Researcher: The target's only tryptophan sits on a helix in the site that an 85-residue minibinder is modelled to cover. The target is a MobB (molybdopterin-guanine dinucleotide biosynthesis protein B) domain-containing protein from a Candidatus Lokiarchaeota archaeon.

Target sequence: MKVISVIGYSGSGKTHIIEFLIKKFKTEFDIEVSVIKYIHEHKIDEEGKDSFKFSEVGAVFSVIKNKFNQNAIYLNKKISLDALINWLNKSPYKVDLIIIESFRNVSYPTLLCVKELKDIDTQLNKNVKAISGLITLNKANEKRKDQIPIFSIEQNFERFTKIFKIS

Starting binder: MKKKGSEITGASSSQEFEPGSIIIITISVPKDIENADEQFLEWFKTLPEEFPDDPNQVARIPVDAEEDDEYITFTLTIKISKAEN

This is the structural model for those sequences.
């Protein structure tokens, strides 16, 4: 099982790229992808997640509603991303790739999604291996020579899998 | 196609989550897995082993399931409790 990180501001094309990766890996490579998305408290209103009522109403969907009473789960600051990744790896399902979304303090290989060049330097870290997103709609932006390639994931999928060593 | 005991590759991280943040976990399973909903429930119950028994840190996790012709997609939403009110 492999883990990669995807980061980017709202409006960078990040969500579209993740949806493309999930579909492409499944249909062409028989690679099953799971996603762990992190939403910081200060961004909940910005991403509209505050309207996703996490109150104790406990809505359990069709599969689980029939078999499963809502369980209380104890959550504290001590749970780590590694604990969640390990929990997914123990699943009875095939999980070949985990995409961790919006985790900025991790050492996994990272795809940075940006809308424009000015958004790169504030988000760049040593684990960013490639840059993509809406920035690639203007092909002139792919000329940057800072050793971190900028390219369209959709148009250069084999380059992406080579850089991230997904096979 | 079946893998036994996959090794996790890449660098590890011990990042902790901020109080009041949200974690969304999505897993897609093929519909041809027998008793997929029961297998999910049994696996889901193992999640509490990573948490303390403190009832004051209780969060309820809604679980959504959507399906198409080939897959059932489970979505777990976890809210990290604030340390103090």
């Amino acid at each position: 099982m492999k883990v990669i990180s995807v980061i980017g501001y709202s409006g960078s094309g990040k969500t579209h790229i993740i949806e493309f990766l999930i579909k492409k890996f499944k249909t062409e490579f028989d690679i099953e992808v799971s996603v762990i998305k992190y939403i910081h408290e200060h961004k909940i209103d910005e991403e509209g997640k505050d309207s996703f009522k996490f109150s104790e109403v406990g809505a359990v969907f069709s599969v689980i509603k029939n078999k499963f009473n809502q369980n209380a789960i104890y959550l504290n600051k001590k749970i780590s991303l590694d604990a969640l990744i390990n929990w997914l790896n123990k699943s009875p399902y095939k999980v070949d790739l985990i995409i961790i979304e919006s985790f900025r303090n991790v050492s996994y290989p990272t795809l940075l999604c940006v809308k424009e060049l000015k958004d790169i330097d504030t988000q760049l870290n040593k684990n960013v291996k490639a840059i993509s997103g809406l920035i690639t709609l203007n092909k002139a932006n792919e000329k940057r020579k800072d050793q971190i390639p900028i390219f369209s994931i959709e148009q250069n999928f084999e380059r992406f899998t080579k850089i991230f060593k997904i096979s | 196609m079946k893998k036994k005991g996959s090794e996790i590759t890449g660098a590890s991280s011990s990042q902790e989550f901020e109080p009041g943040s949200i974690i969304i976990i999505t897993i897609s399973v093929p519909k041809d897995i027998e008793n997929a909903d029961e297998q999910f429930l049994e696996w889901f119950k193992t999640l509490p082993e990573e948490f303390p028994d403190d009832p004051n840190q209780v969060a309820r996790i809604p679980v959504d399931a959507e399906e198409d012709d080939e897959y059932i997609t489970f979505t777990l939403t976890i809210k990290i409790s604030k340390a103090e009110n």

Modeller: Every structure and outcome here comes from prediction, with no binding measured. Each mutant is compared with the working design, the best one so far.

Researcher: What does changing the binder's alanine 65 to serine do?

Modeller: The predicted effect is strongly positive, and this becomes the working design. Ala65, on the second strand, only grazes target Phe61, and serine makes no lasting contact. The pose shifts, bringing binder Gln57 and Ile61 against Phe61, so any benefit seems indirect.

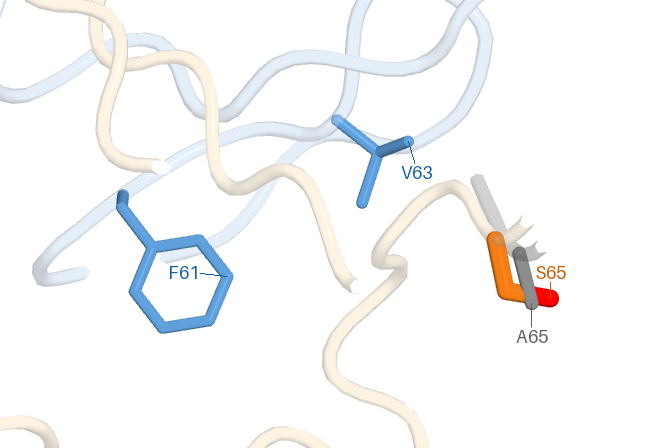
Alanine 65 to serine near target Phe61 and Val63, with the old side chain gray, the new one orange and target residues blue. Each close-up shows one of several predicted models, with close polar atoms joined by dashes; the description keeps to bonds found in a majority of the models.

Researcher: And threonine 9 to serine, alanine 11 to serine and glutamine 15 to glutamate, in the N-terminal loop?

Modeller: That mutant ranks worse. Position 9 keeps only a faint contact, and position 11 loses its backbone hydrogen bond to target Tyr108. Gln15 rests against target Leu81 and Phe103, whereas glutamate lies against Asn105. A charge may suit that greasy patch poorly, but the replacements cannot be judged separately.

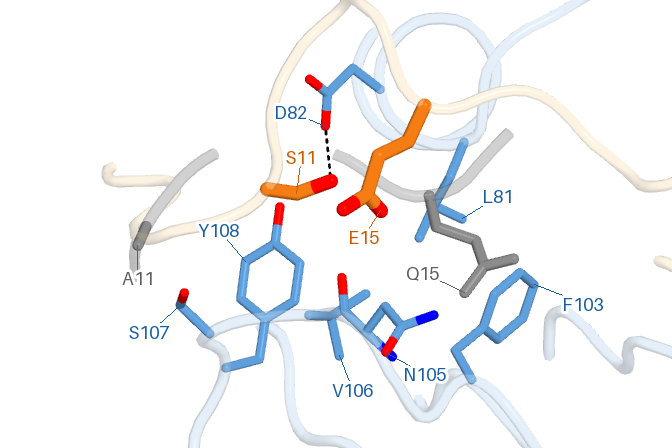
Glutamine 15 to glutamate and alanine 11 to serine, near target Leu81, Phe103, Asn105 and Tyr108.

Researcher: What about threonine 77 to glutamine, on the third strand?

Modeller: Computed binding goes down sharply. Glutamine keeps threonine's contact with target Ala72 and backbone bond to Ile73, and adds hydrogen bonds to Asn66 and Gln70. Elsewhere, though, binder Ile25 leaves target Ile36, and binder Gln57 loses its bond to target Phe61. Threonine's branched side chain favors strands and may hold this one in better shape.

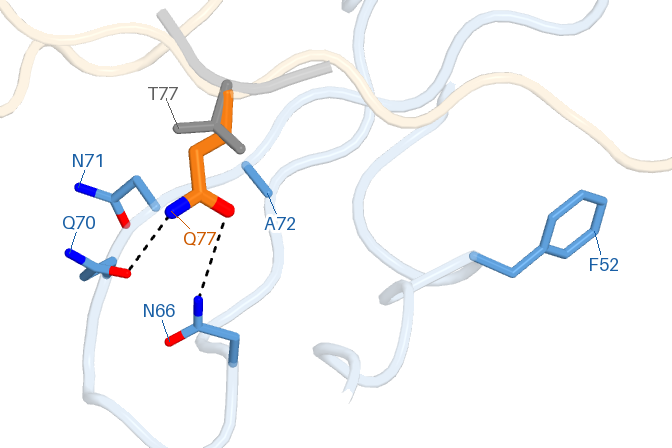
Threonine 77 to glutamine, with target Asn66, Gln70 and Ala72.

Researcher: Suppose we combine alanine 11 to valine, glutamine 15 to phenylalanine and phenylalanine 51 to histidine.

Modeller: The combination is predicted to be strongly deleterious. Val11 keeps the bond to target Tyr108, and Phe15 adds Tyr38 and Val106 to glutamine's contacts. However, Phe51 sits against target Ile73 and Leu75, and the more polar histidine holds neither. That lost hydrophobic contact is a plausible cause, though it is not isolated.

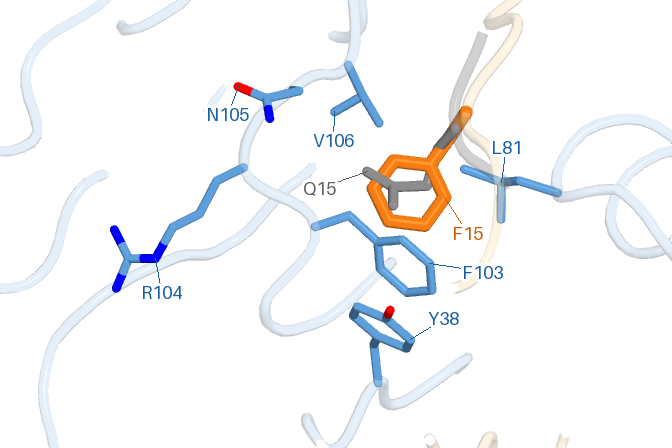
Glutamine 15 to phenylalanine among target Tyr38, Leu81, Phe103 and Val106.

Researcher: How does glutamate 7 to aspartate fare?

Modeller: It is predicted to be neutral, so Glu7 stays. This loop residue just brushes target Met1, and the shorter aspartate has no steady partner. The charge is unchanged and there is little contact to lose.

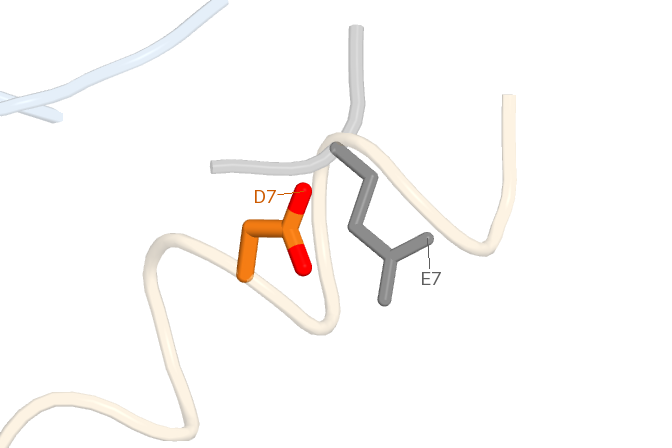
Glutamate 7 to aspartate, with the old binder laid onto the new pose and no target residue close enough to draw.

Researcher: And phenylalanine 17 to tryptophan, further along that loop?

Modeller: It ranks far worse. Phe17 nestles among target Tyr38, Ile79, Ser80, Leu81, Leu84 and Phe103. Tryptophan hydrogen-bonds to the Ile79 backbone but loses Leu84, and the pose shifts, taking binder Gln57 and Ile61 off target Phe61. The larger ring probably cannot sit as well in this pocket.

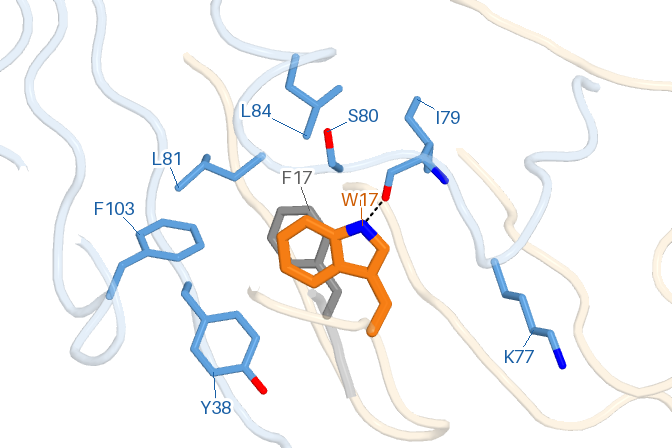
Phenylalanine 17 to tryptophan amid target Tyr38, Ile79, Leu81, Leu84 and Phe103.

Researcher: What happens with isoleucine 23 to aspartate, on the first strand?

Modeller: The predicted effect is strongly negative. Ile23 makes only light contact with target Ile36, Lys37 and Leu84, yet with aspartate the model cannot place the binder reliably. There are no new contacts to interpret, but a charge in these largely hydrophobic surroundings could disrupt the interface or the strand itself.

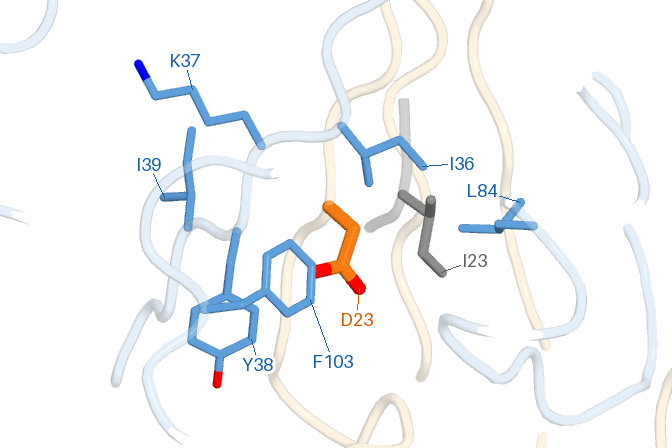
Isoleucine 23 to aspartate near target Ile36, Lys37 and Leu84.

Researcher: Now take serine 12 to lysine, aspartate 37 to asparagine and proline 62 to isoleucine.

Modeller: Computed binding goes up greatly, and the working design takes all three. Position 12 keeps its backbone bond to target Ser107, and position 37 has no steady contact either way. On the second strand, Pro62 touches target Val63 and Asn71, whereas isoleucine meets Ala72. The pose shifts, and binder Glu7 pairs with the backbone of target Met1. Replacing proline restores a backbone NH and may regularize the strand, but no single replacement can take the credit.

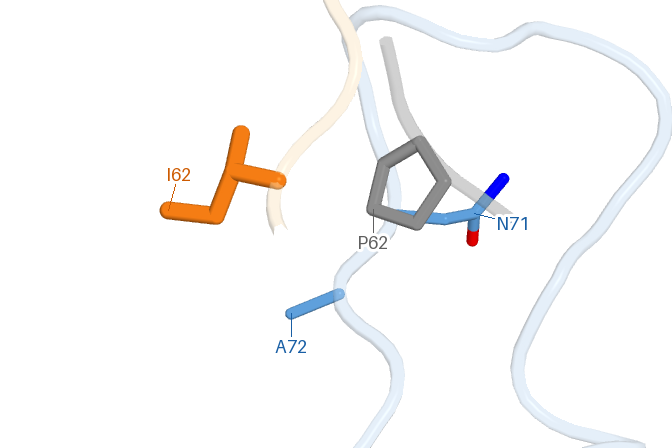
Proline 62 to isoleucine beside target Asn71 and Ala72, with the old binder laid onto the new pose.

Researcher: What of methionine 1 to glutamate, alanine 11 to valine and lysine 12 to glutamine?

Modeller: The ranking hardly moves, and none is kept. Position 1 stays free of the target, while positions 11 and 12 give up backbone bonds to target Tyr108 and Ser107 for glancing contacts. Those bonds appear dispensable here.

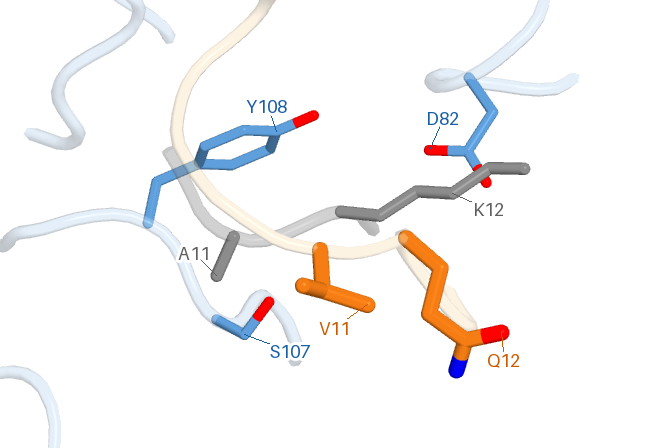
Lysine 12 to glutamine and alanine 11 to valine, near target Ser107 and Tyr108.

Researcher: And isoleucine 22 to threonine, on the first strand?

Modeller: Computed binding is about the same, so Ile22 remains. Threonine loses the contact with target Glu41 but still touches Ile39 and pairs with its backbone. That pairing may matter more than the side chain.

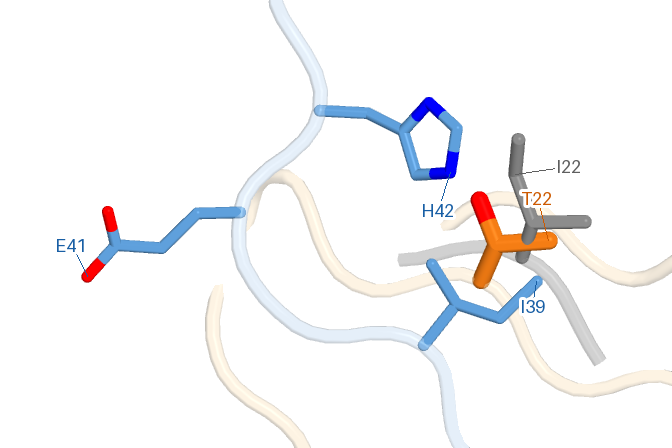
Isoleucine 22 to threonine beside target Ile39 and Glu41.

Researcher: How about serine 6 to lysine, threonine 9 to glutamate and tyrosine 71 to arginine?

Modeller: The predicted effect is neutral, and the working design stands. Lys6, Glu9 and Arg71 form salt bridges with target Asp96, Lys2 and Glu32, respectively. In exchange, hydrogen bonds made by the old residues disappear, including Thr9's to the target Val3 backbone, and Arg71 sits near the like charge of target Lys26. Gains and losses may cancel.

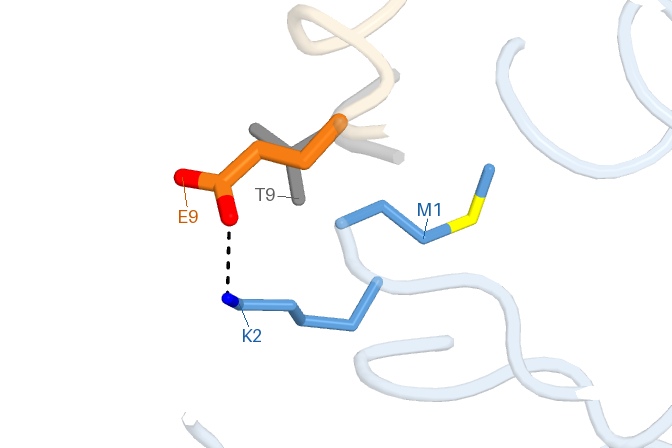
Threonine 9 to glutamate beside target Met1 and Lys2.

Researcher: What does isoleucine 24 to glutamate do?

Modeller: It ranks about level and is not adopted. This first-strand residue loses its contact with target Ile39 but keeps its backbone pairing with Lys37. Unlike its neighbor at 23, the position seems to tolerate a charge.

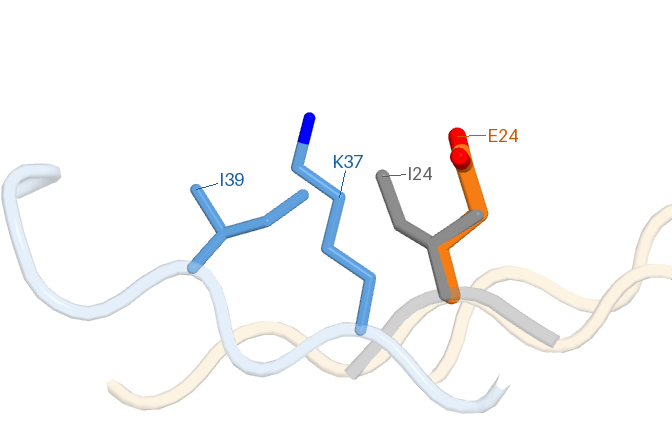
Isoleucine 24 to glutamate near target Lys37 and Ile39.

Researcher: And isoleucine 24 to valine?

Modeller: That is also predicted to be neutral, so Ile24 stays. Again the contact with target Ile39 goes and the pairing with Lys37 holds, suggesting that the backbone does the work here.

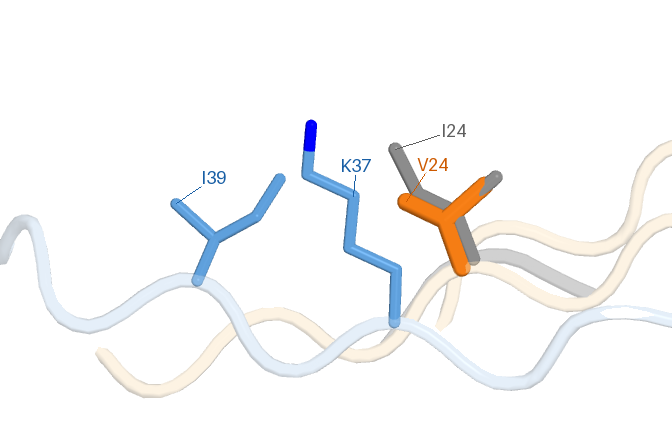
Isoleucine 24 to valine near target Lys37 and Ile39.

Researcher: What about serine 81 to valine, on the third strand?

Modeller: This mutant ranks much worse. Neither residue has a steady target contact, although binder Gln57 loses a backbone bond to target Asn76. The contacts do not explain so large a drop.

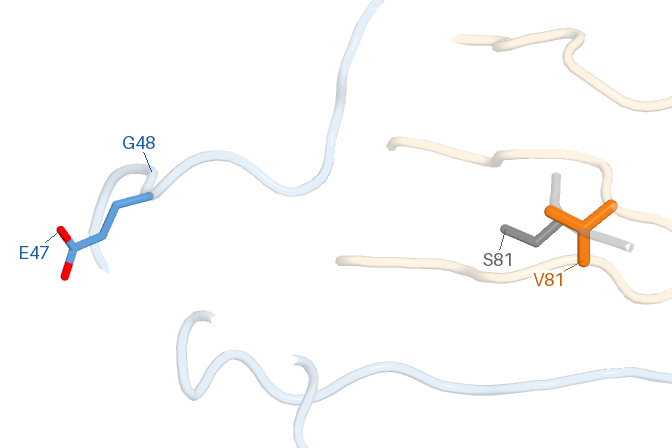
Serine 81 to valine, with target Glu47 and Gly48.

Researcher: Consider lysine 12 to tyrosine, tryptophan 43 to leucine and arginine 60 to valine.

Modeller: Together they are predicted to be deleterious. Tyr12 loses the bond to target Ser107, and Val60 touches Tyr74 as arginine does. Trp43, on the binder's helix, lies against target Trp87, Leu88, Ser91, Pro92 and Tyr93. Leucine loses Leu88 and cannot donate the ring's hydrogen bond to the Trp87 backbone. Since the Ser107 bond also goes in a neutral mutant, position 43 is the likelier cause, though unproven.

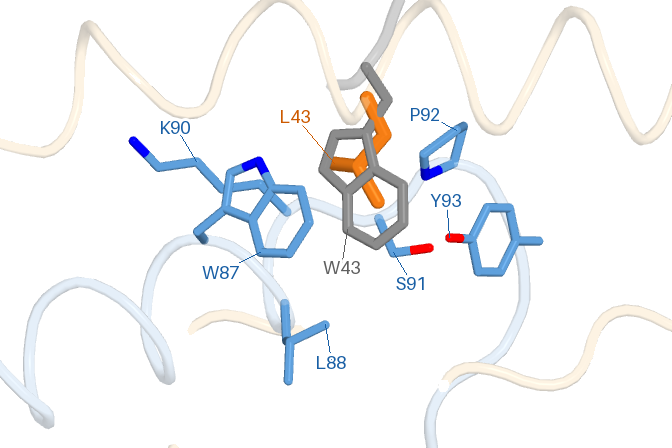
Tryptophan 43 to leucine against target Trp87, Leu88, Pro92 and Tyr93.

Researcher: And glutamate 50 to glutamine, aspartate 53 to glutamate and isoleucine 61 to leucine?

Modeller: Computed binding is essentially unchanged, and these are left out. Gln50 forfeits the salt bridge to target Lys90, while Glu53 keeps the one to Lys77. Leu61 moves its side chain from target Ile73 to Leu75 but preserves the backbone pairing with Ile73, which may be why the strand tolerates it.

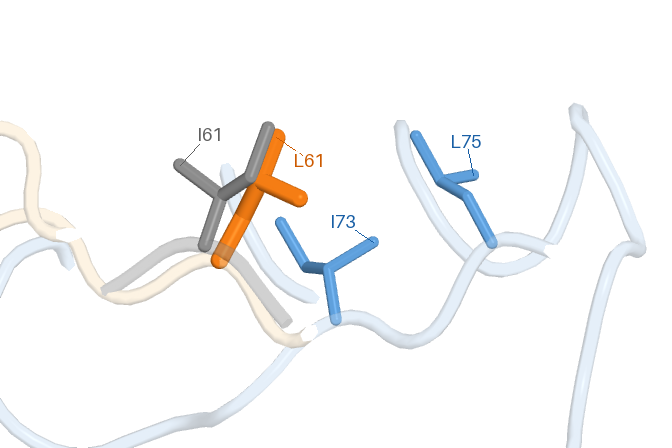
Isoleucine 61 to leucine beside target Ile73 and Leu75.

Researcher: Which design comes out best overall?

Modeller: The one carrying alanine 65 to serine, serine 12 to lysine, aspartate 37 to asparagine and proline 62 to isoleucine. It ranks far better than the start, and its predicted interface is confident.

Final binder: MKKKGSEITGAKSSQEFEPGSIIIITISVPKDIENANEQFLEWFKTLPEEFPDDPNQVARIIVDSEEDDEYITFTLTIKISKAEN

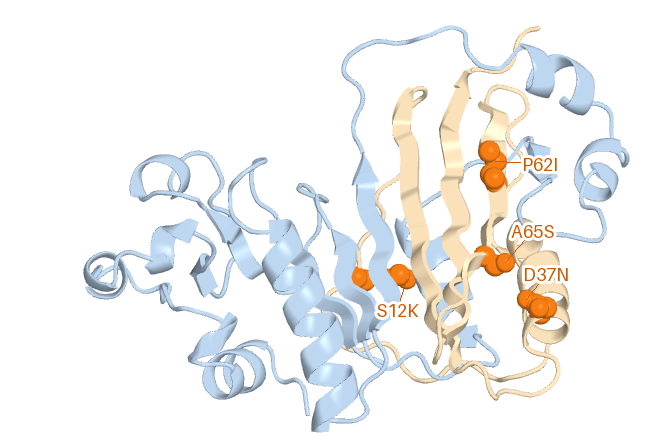
The whole final complex, with the target pale blue, the binder pale orange and side chains that differ from the start as orange spheres.

Researcher: So what does this target want from a binder?

Modeller: The predictions favor backbone pairing along two target strands: binder residues 22, 24 and 26 with target Ile39, Lys37 and Val35, and binder 59 and 61 with target Leu75 and Ile73. Side chains at 22, 24 and 61 have some latitude.

They also favor phenylalanine at binder 17, in the pocket around target Tyr38 and Leu84, and hydrophobic isoleucine at 23. Less certainly, because these change only in groups, they favor tryptophan at 43 against target Trp87, phenylalanine at 51 and isoleucine in place of proline at 62. Serine is preferred at 65 and 81, although neither holds the target directly.

The things to avoid are a larger ring at 17, aspartate at 23, glutamine at 77 and valine at 81. Extra salt bridges at the rim bring no predicted gain in the mutant that adds them.